# Design review: a nanobody against a DUF2283 protein

This site asked a binder to cover exposed hydrophobic side chains without stranding the charges beside them. Its strands and adjoining loops mixed leucine, valine and tyrosine with aspartate, glutamate and lysine, and burying a charge without a partner is costly. The target was a DUF2283 domain-containing protein from bacterial candidate phyla, and the binder was a 118-residue nanobody.

Target sequence, possibly one domain of the protein: MKITYDKKVDAMYIKLNDKKPYHITKKVTDNVLVDYSKDGKVVGLEVLDASRNVVLPTKKEKISVESL

Starting nanobody: QVQLQESGGGLVQPGGSLRLSCIASGRTLSIYTIGWFRQVPGKERTFVSGIKWGDDVPYYVNSVKGRFTISRDRAKNTVYLQMNSLKPEDTAVYYCAARLDYTSYGYWGQGTQVTVSS

Folding the sequences together gives this model.
């Protein structure tokens, strides 16, 4: 999983699947776009106006993965 | 590779309207997004609006929402930026740009001047 931030656009991208090619984008809200592969798997998420809508990650921050 | 050509800039009074065009050529099937940026001399380019090439999903920065509309003519490989209710602070060189994936914009047009003045 790869997270990128484009400061010039103020857009964050979360690459969730690097094994499938992008096919189509759907708008979920004004600031959240989802990229899908041709077989309907989520390949990534784009958050627009990211500095106002999410806490942007830094290298200092921990990322936890928990099974619930 | 992708080539981009802007047109439609000019001088307009406050409250007026302009429509910018961006014609894309070359490997246009590879485009992920076309975006508009603007630049005032001495400052960095700032993002204005973008459109997803495959699905025509538009998005805008807050300062232009409600005044600017981005659209696309698929038959002409052309993206439009309709700019209404123009203000002096909209004065800038406007650039059309393309990216081929979620990374940075890598293909740029030459720019078109928009001047909003009395």
């Amino acid at each position: 999983m790869k997270i990128t931030y484009d400061k010039k656009v103020d857009a964050m991208y979360i690459k969730l699947n690097d094994k499938k090619p992008y096919h189509i984008t759907k708008k979920v809200t004004d600031n959240v776009l989802v990229d899908y592969s041709k077989d309907g798997k989520v390949v990534g998420l784009e958050v627009l106006d990211a500095s106002r809508n999410v806490v942007l990650p830094t290298k200092k921050e921990k990322i936890s993965v928990e099974s619930l | 590779q992708v080539q981009l050509q802007e047109s439609g800039g000019g001088l307009v009074q406050p409250g007026g309207s302009l429509r910018l065009s961006c014609i894309a050529s070359g490997r246009t099937l590879s485009i992920y997004t076309i975006g508009w940026f603007r630049q005032v001399p001495g400052k960095e380019r700032t993002f204005v609006s973008g459109i997803k090439w495959g699905d025509d999903v538009p998005y805008y920065v807050n300062s232009v929402k409600g005044r600017f509309t981005i659209s696309r003519d698929r038959a002409k490989n052309t993206v439009y930026l309709q700019m209404n209710s123009l203000k002096p602070e909209d004065t800038a060189v406007y650039y059309c740009a393309a990216r081929l994936d979620y990374t940075s914009y890598g293909y740029w047009g030459q720019g078109t001047q928009v001047t909003v003045s009395s």

All structures and binding outcomes here were predictions from modelling, and none was measured. Numbering runs sequentially along each chain, with no antibody scheme. Each mutant was made from the best nanobody so far, called the baseline, and compared with it.

## 1. Y32K and Y102V

With Y32K and Y102V, binding was expected to fall far below the baseline. In CDR1, Y32 had packed against target Y22 and D35 and hydrogen-bonded to D35. In CDR3, Y102 had rested on target Y13 and K15. The mutant could not be placed reliably and was dropped. Losing both rings probably removed important packing, but their effects could not be separated.

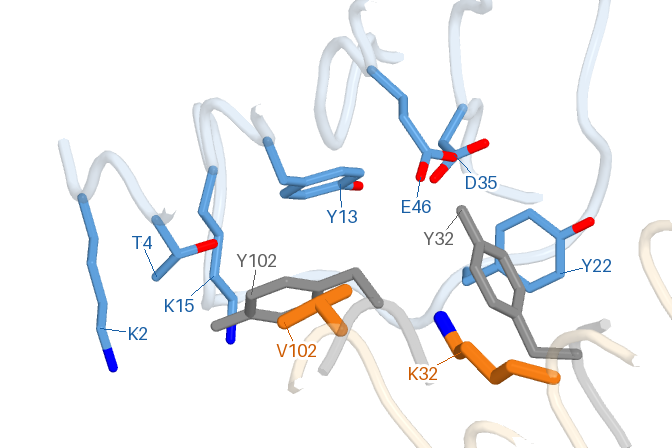
Y32K and Y102V near target Y13, K15, Y22 and D35, with old side chains gray, new ones orange and target residues blue. Only one of the repeated predictions is pictured each time, with dashes for its possible hydrogen bonds; the text follows the consensus of the predictions, so the two can differ.

## 2. Y105V

The Y105V form was predicted to perform far worse than the baseline. Y105 in CDR3 had packed on target V9, as had the binder's framework residues F37 and F47. With valine, no dependable pose emerged. A short, branched side chain may have been unable to complete that aromatic cluster.

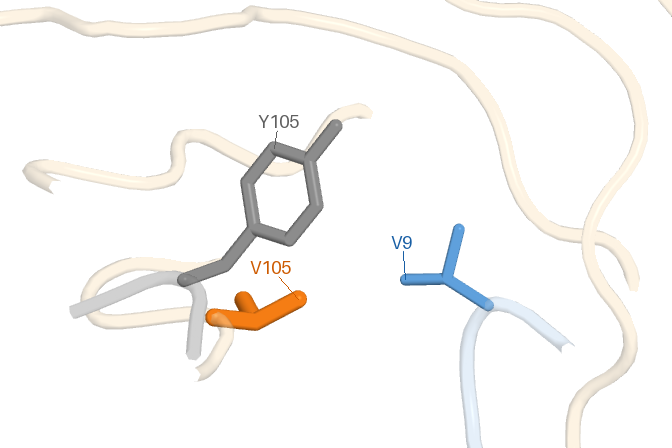
Y105V beside target V9.

## 3. Y32R

Predicted binding of the Y32R mutant was impaired. Arginine could in principle have paired with target D35, but the modelled complex was too uncertain to show any contacts. A positive charge apparently did not replace a ring that packed on target Y22 while hydrogen-bonding to D35. The starting design remained the baseline.

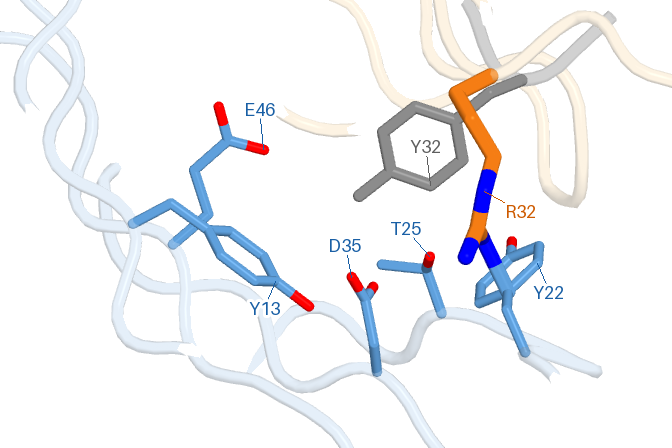
Y32R with target Y22, D35 and nearby residues.

## 4. G54K

The binder was changed by G54K, and predicted binding was enhanced. Glycine at this CDR2 position had made no consistent contact, whereas lysine packed against target H23. Its long side chain probably extended the interface to a surface that glycine could not reach. G54K was carried forward.

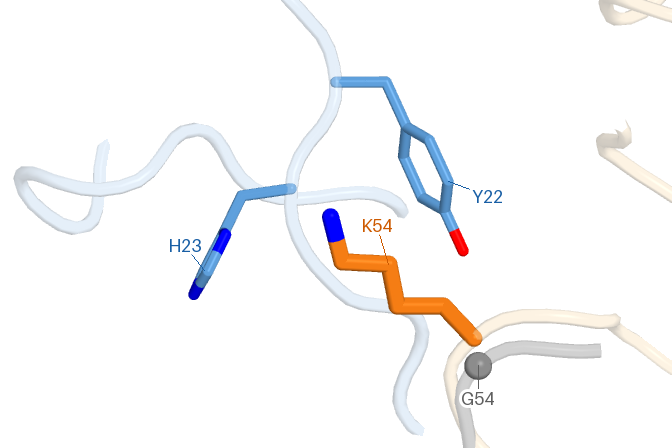
G54K beside target Y22 and H23.

## 5. Y105L

Once Y105L was introduced, binding was expected to drop steeply from the baseline. Tyrosine's contact with target V9 gave way to a complex with no reliable arrangement. Leucine was larger than valine and still fared badly, suggesting that hydrophobicity alone was insufficient and that tyrosine's shape or reach mattered.

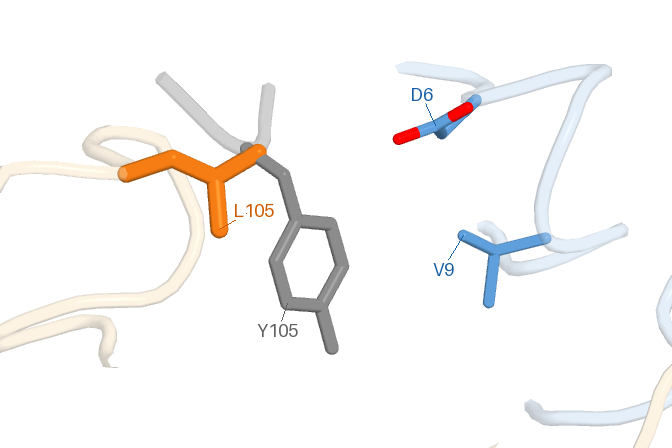
Y105L with target D6 and V9.

## 6. D55Y and R99N

The form carrying D55Y and R99N performed far worse than the baseline in the predictions. D55 in CDR2 had packed on target I24 and T25, hydrogen-bonding to target Y22 and the T25 backbone. R99 in CDR3 had formed a salt bridge with target E46, which neutral asparagine could not reproduce. The mutant had no trustworthy pose, and either edit could have been responsible.

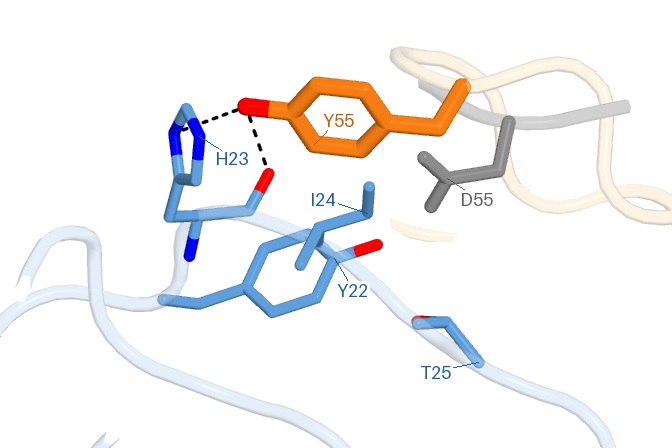
D55Y with target Y22, H23, I24 and T25.

## 7. Y32V and R99Y

Computed binding was severely impaired by Y32V with R99Y, and the new contacts could not be established. Valine lacked the ring and hydroxyl that Y32 had presented to target Y22 and D35, while tyrosine lacked the charge that R99 had offered target E46. Both losses were plausible causes, and neither edit was kept.

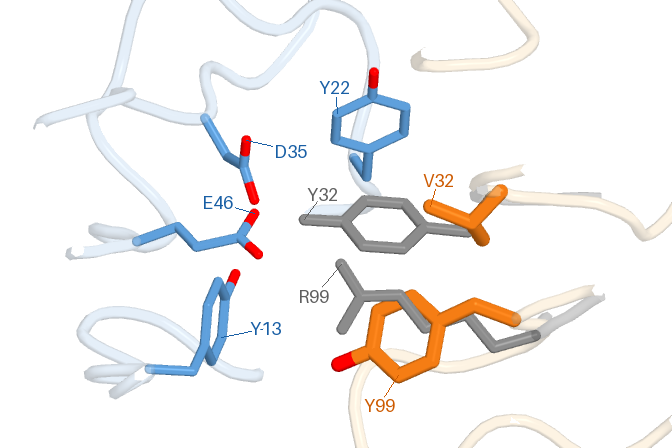
Y32V and R99Y with target Y13, Y22, D35 and E46.

## 8. Y59W

The Y59W edit brought a decline in predicted binding. Y59 in CDR2 had packed on target L48, and tryptophan reached both L33 and L48. Elsewhere, binder K52 gained a salt bridge to target D35, while binder Y32 lost its packing on that residue. The bulky indole may have shifted the interface at a cost that outweighed the added contacts. The baseline stood.

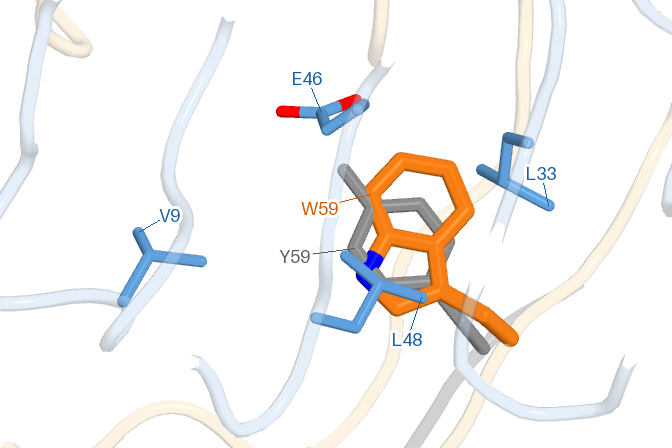
Y59W with target V9, L33, E46 and L48.

## 9. K52R and Y59F

With K52R and Y59F together, binding was expected to increase over the baseline. K52 in CDR2 had packed on target T25 and formed a salt bridge with target E46. Arginine kept both contacts, adding a hydrogen bond to T25 and a salt bridge to target D35. F59 covered target L33 as well as L48, although binder D55 lost its hydrogen bond to target Y22.

Arginine's broad guanidinium group seemed suited to spanning the acids, and phenylalanine to meeting the leucines without tryptophan's bulk. Neither edit was tested alone, so the gain belonged to the pair. Both entered the baseline.

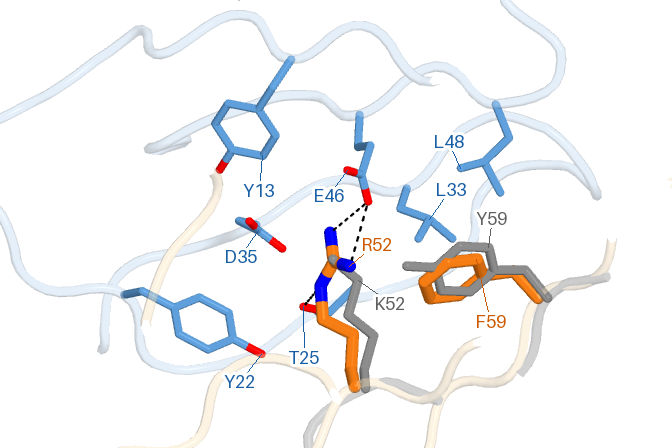
K52R and Y59F with target T25, L33, D35, E46 and L48.

## 10. D55A

The D55A form was predicted to outperform the baseline. Aspartate had packed on target I24 and hydrogen-bonded to the backbone of target T25. Alanine gave up that bond and packed on both residues. A methyl group probably fitted there without the cost of stripping water from a carboxylate. D55A was retained.

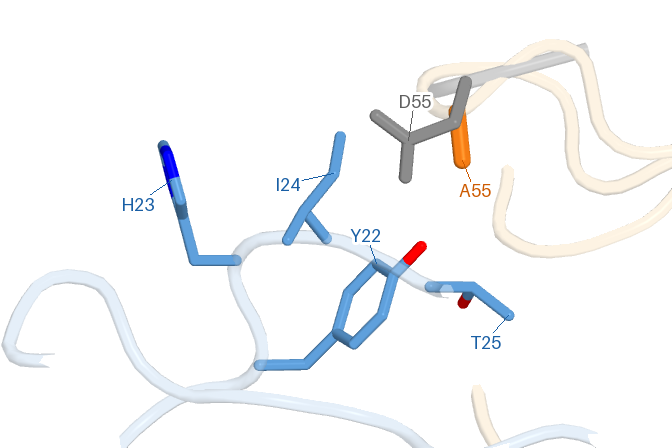
D55A with target Y22, H23, I24 and T25.

## 11. T103L

Predicted binding of the T103L mutant was essentially unchanged. T103 in CDR3 had no persistent partner, and leucine only grazed target T4, apparently burying too little surface to matter. The baseline kept threonine.

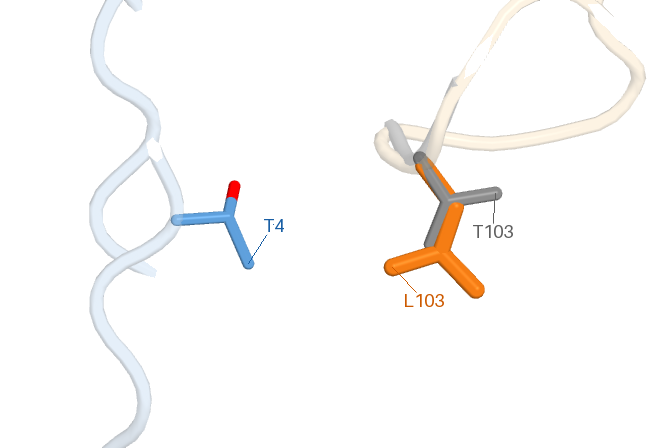
T103L beside target T4.

## 12. A55Y

The binder received A55Y, and modelled binding weakened. Alanine had packed on target I24 and T25, but tyrosine kept only I24. Binder V57 also moved its contact from target K27 to T25. The ring may have been too large to sit close to this strand without displacing CDR2, and alanine stayed.

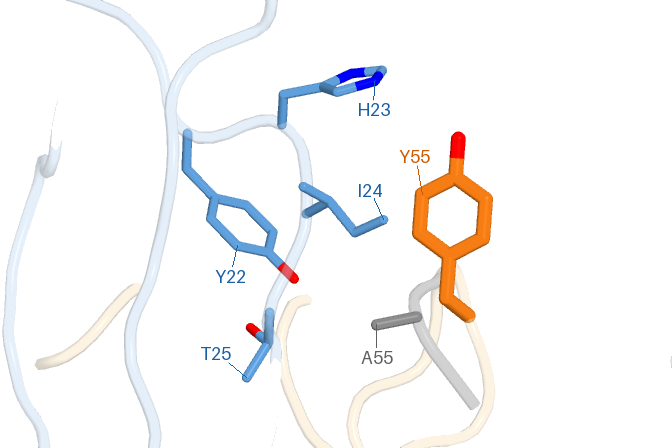
A55Y with target Y22, H23, I24 and T25.

## 13. A55Y and Y102T

When A55Y was combined with Y102T, binding was expected to decrease greatly from the baseline. Y55 again kept target I24 and lost T25, while T102 kept target Y13 and lost K15. Because A55Y alone had done less harm, the extra penalty probably came from shortening the side chain at binder position 102.

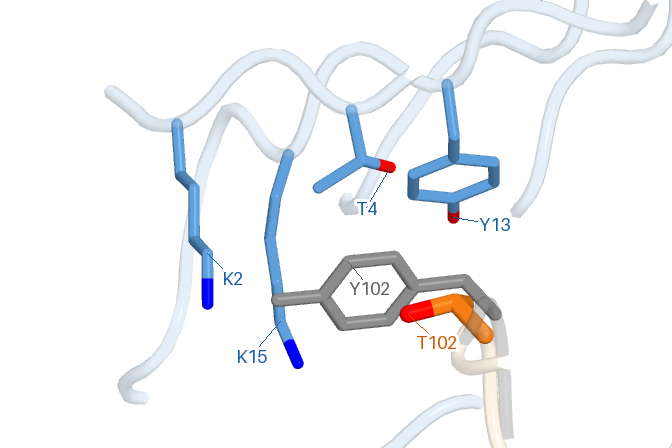
Y102T with target K2, T4, Y13 and K15.

## 14. Y105G

The Y105G form was computed to perform far worse than the baseline. Glycine left no side chain to cover target V9, and the binder's placement became uncertain. Together with the valine and leucine mutants, this suggested that Y105 mattered more than its modest contact implied, perhaps also by supporting the shape of CDR3.

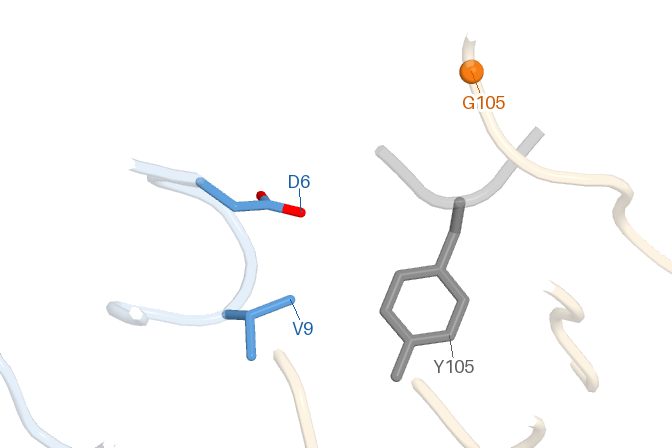
Y105G laid onto the earlier design's pose, with target D6 and V9.

## 15. Y32S

Predicted binding was heavily impaired in the Y32S mutant. Serine held none of tyrosine's contacts with target Y22 and D35, presumably because its hydroxyl sat too close to the backbone to reach. The changes spread to CDR2: K54 lost its hydrogen bonds to target H23, and A55 lost target I24. New packing of K54 on target Y22 and V57 on target T25 did not compensate.

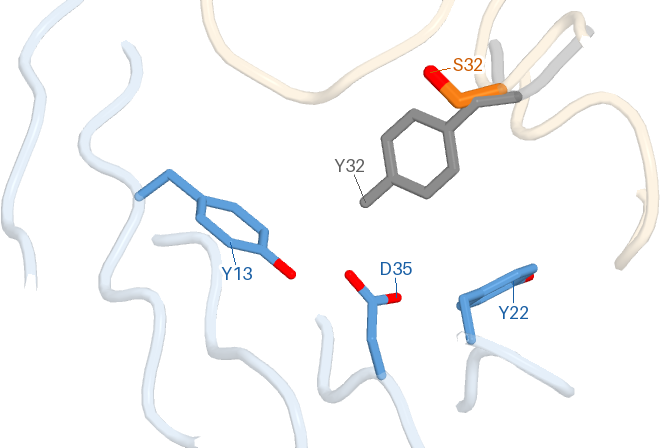
Y32S with target Y13, Y22 and D35.

## 16. Y102L

The Y102L edit led to weaker predicted binding. Leucine retained target Y13 but lost K15, and a backbone hydrogen bond between binder F47 and target K8 also disappeared. As with threonine, the replacement seemed unable to span the surface that tyrosine had covered. The edit was not kept.

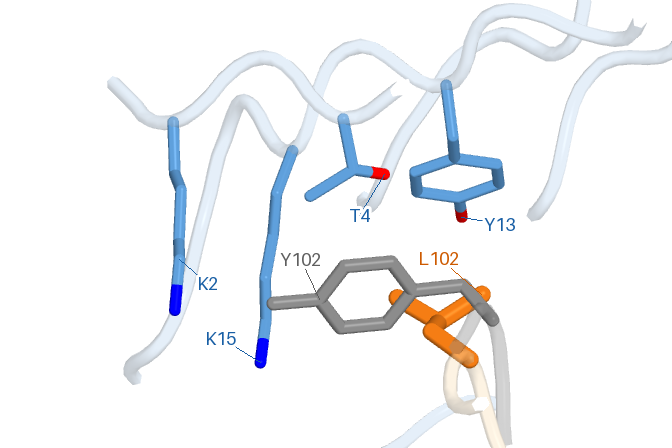
Y102L with target K2, T4, Y13 and K15.

## The resulting design and what the predictions favored

The best design carried K52R, G54K, D55A and Y59F. It was predicted to bind far better than the starting nanobody, and its interface was modelled with confidence.

Final sequence: QVQLQESGGGLVQPGGSLRLSCIASGRTLSIYTIGWFRQVPGKERTFVSGIRWKADVPFYVNSVKGRFTISRDRAKNTVYLQMNSLKPEDTAVYYCAARLDYTSYGYWGQGTQVTVSS

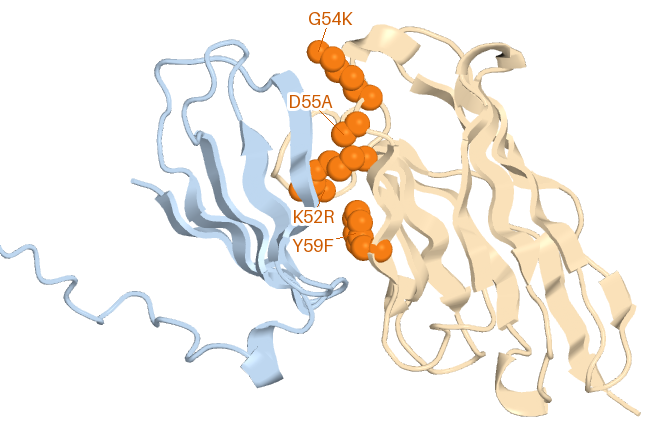
The whole final complex, with the target pale blue, the binder pale orange and side chains that differ from the start as orange spheres.

The predictions favored keeping the binder's tyrosine anchors: Y32 against target Y22 and D35, Y102 across target Y13 and K15, and Y105 on target V9 alongside binder F37 and F47. Every mutant that replaced one of these tyrosines fared worse, although no other aromatic residue was tried there.

Around those anchors, the favored binder met target D35 and E46 with R52, and E46 also with R99. It laid F59 on target L33 and L48. The evidence for these binder residues came from paired edits. Single edits supported a long lysine at position 54 to reach target H23 and a small alanine at position 55 against target I24 and T25. The final model also placed binder V57 and P58 against target K27 and paired binder K65 with target D30, but those positions were never varied.

The predictions argued against tyrosine at binder position 55, tryptophan at 59, and trading an anchor ring for a charged, aliphatic or small side chain. They favored preserving the rings, giving the target's acids positive partners, and sizing the CDR2 side chains to fit closely against the strands.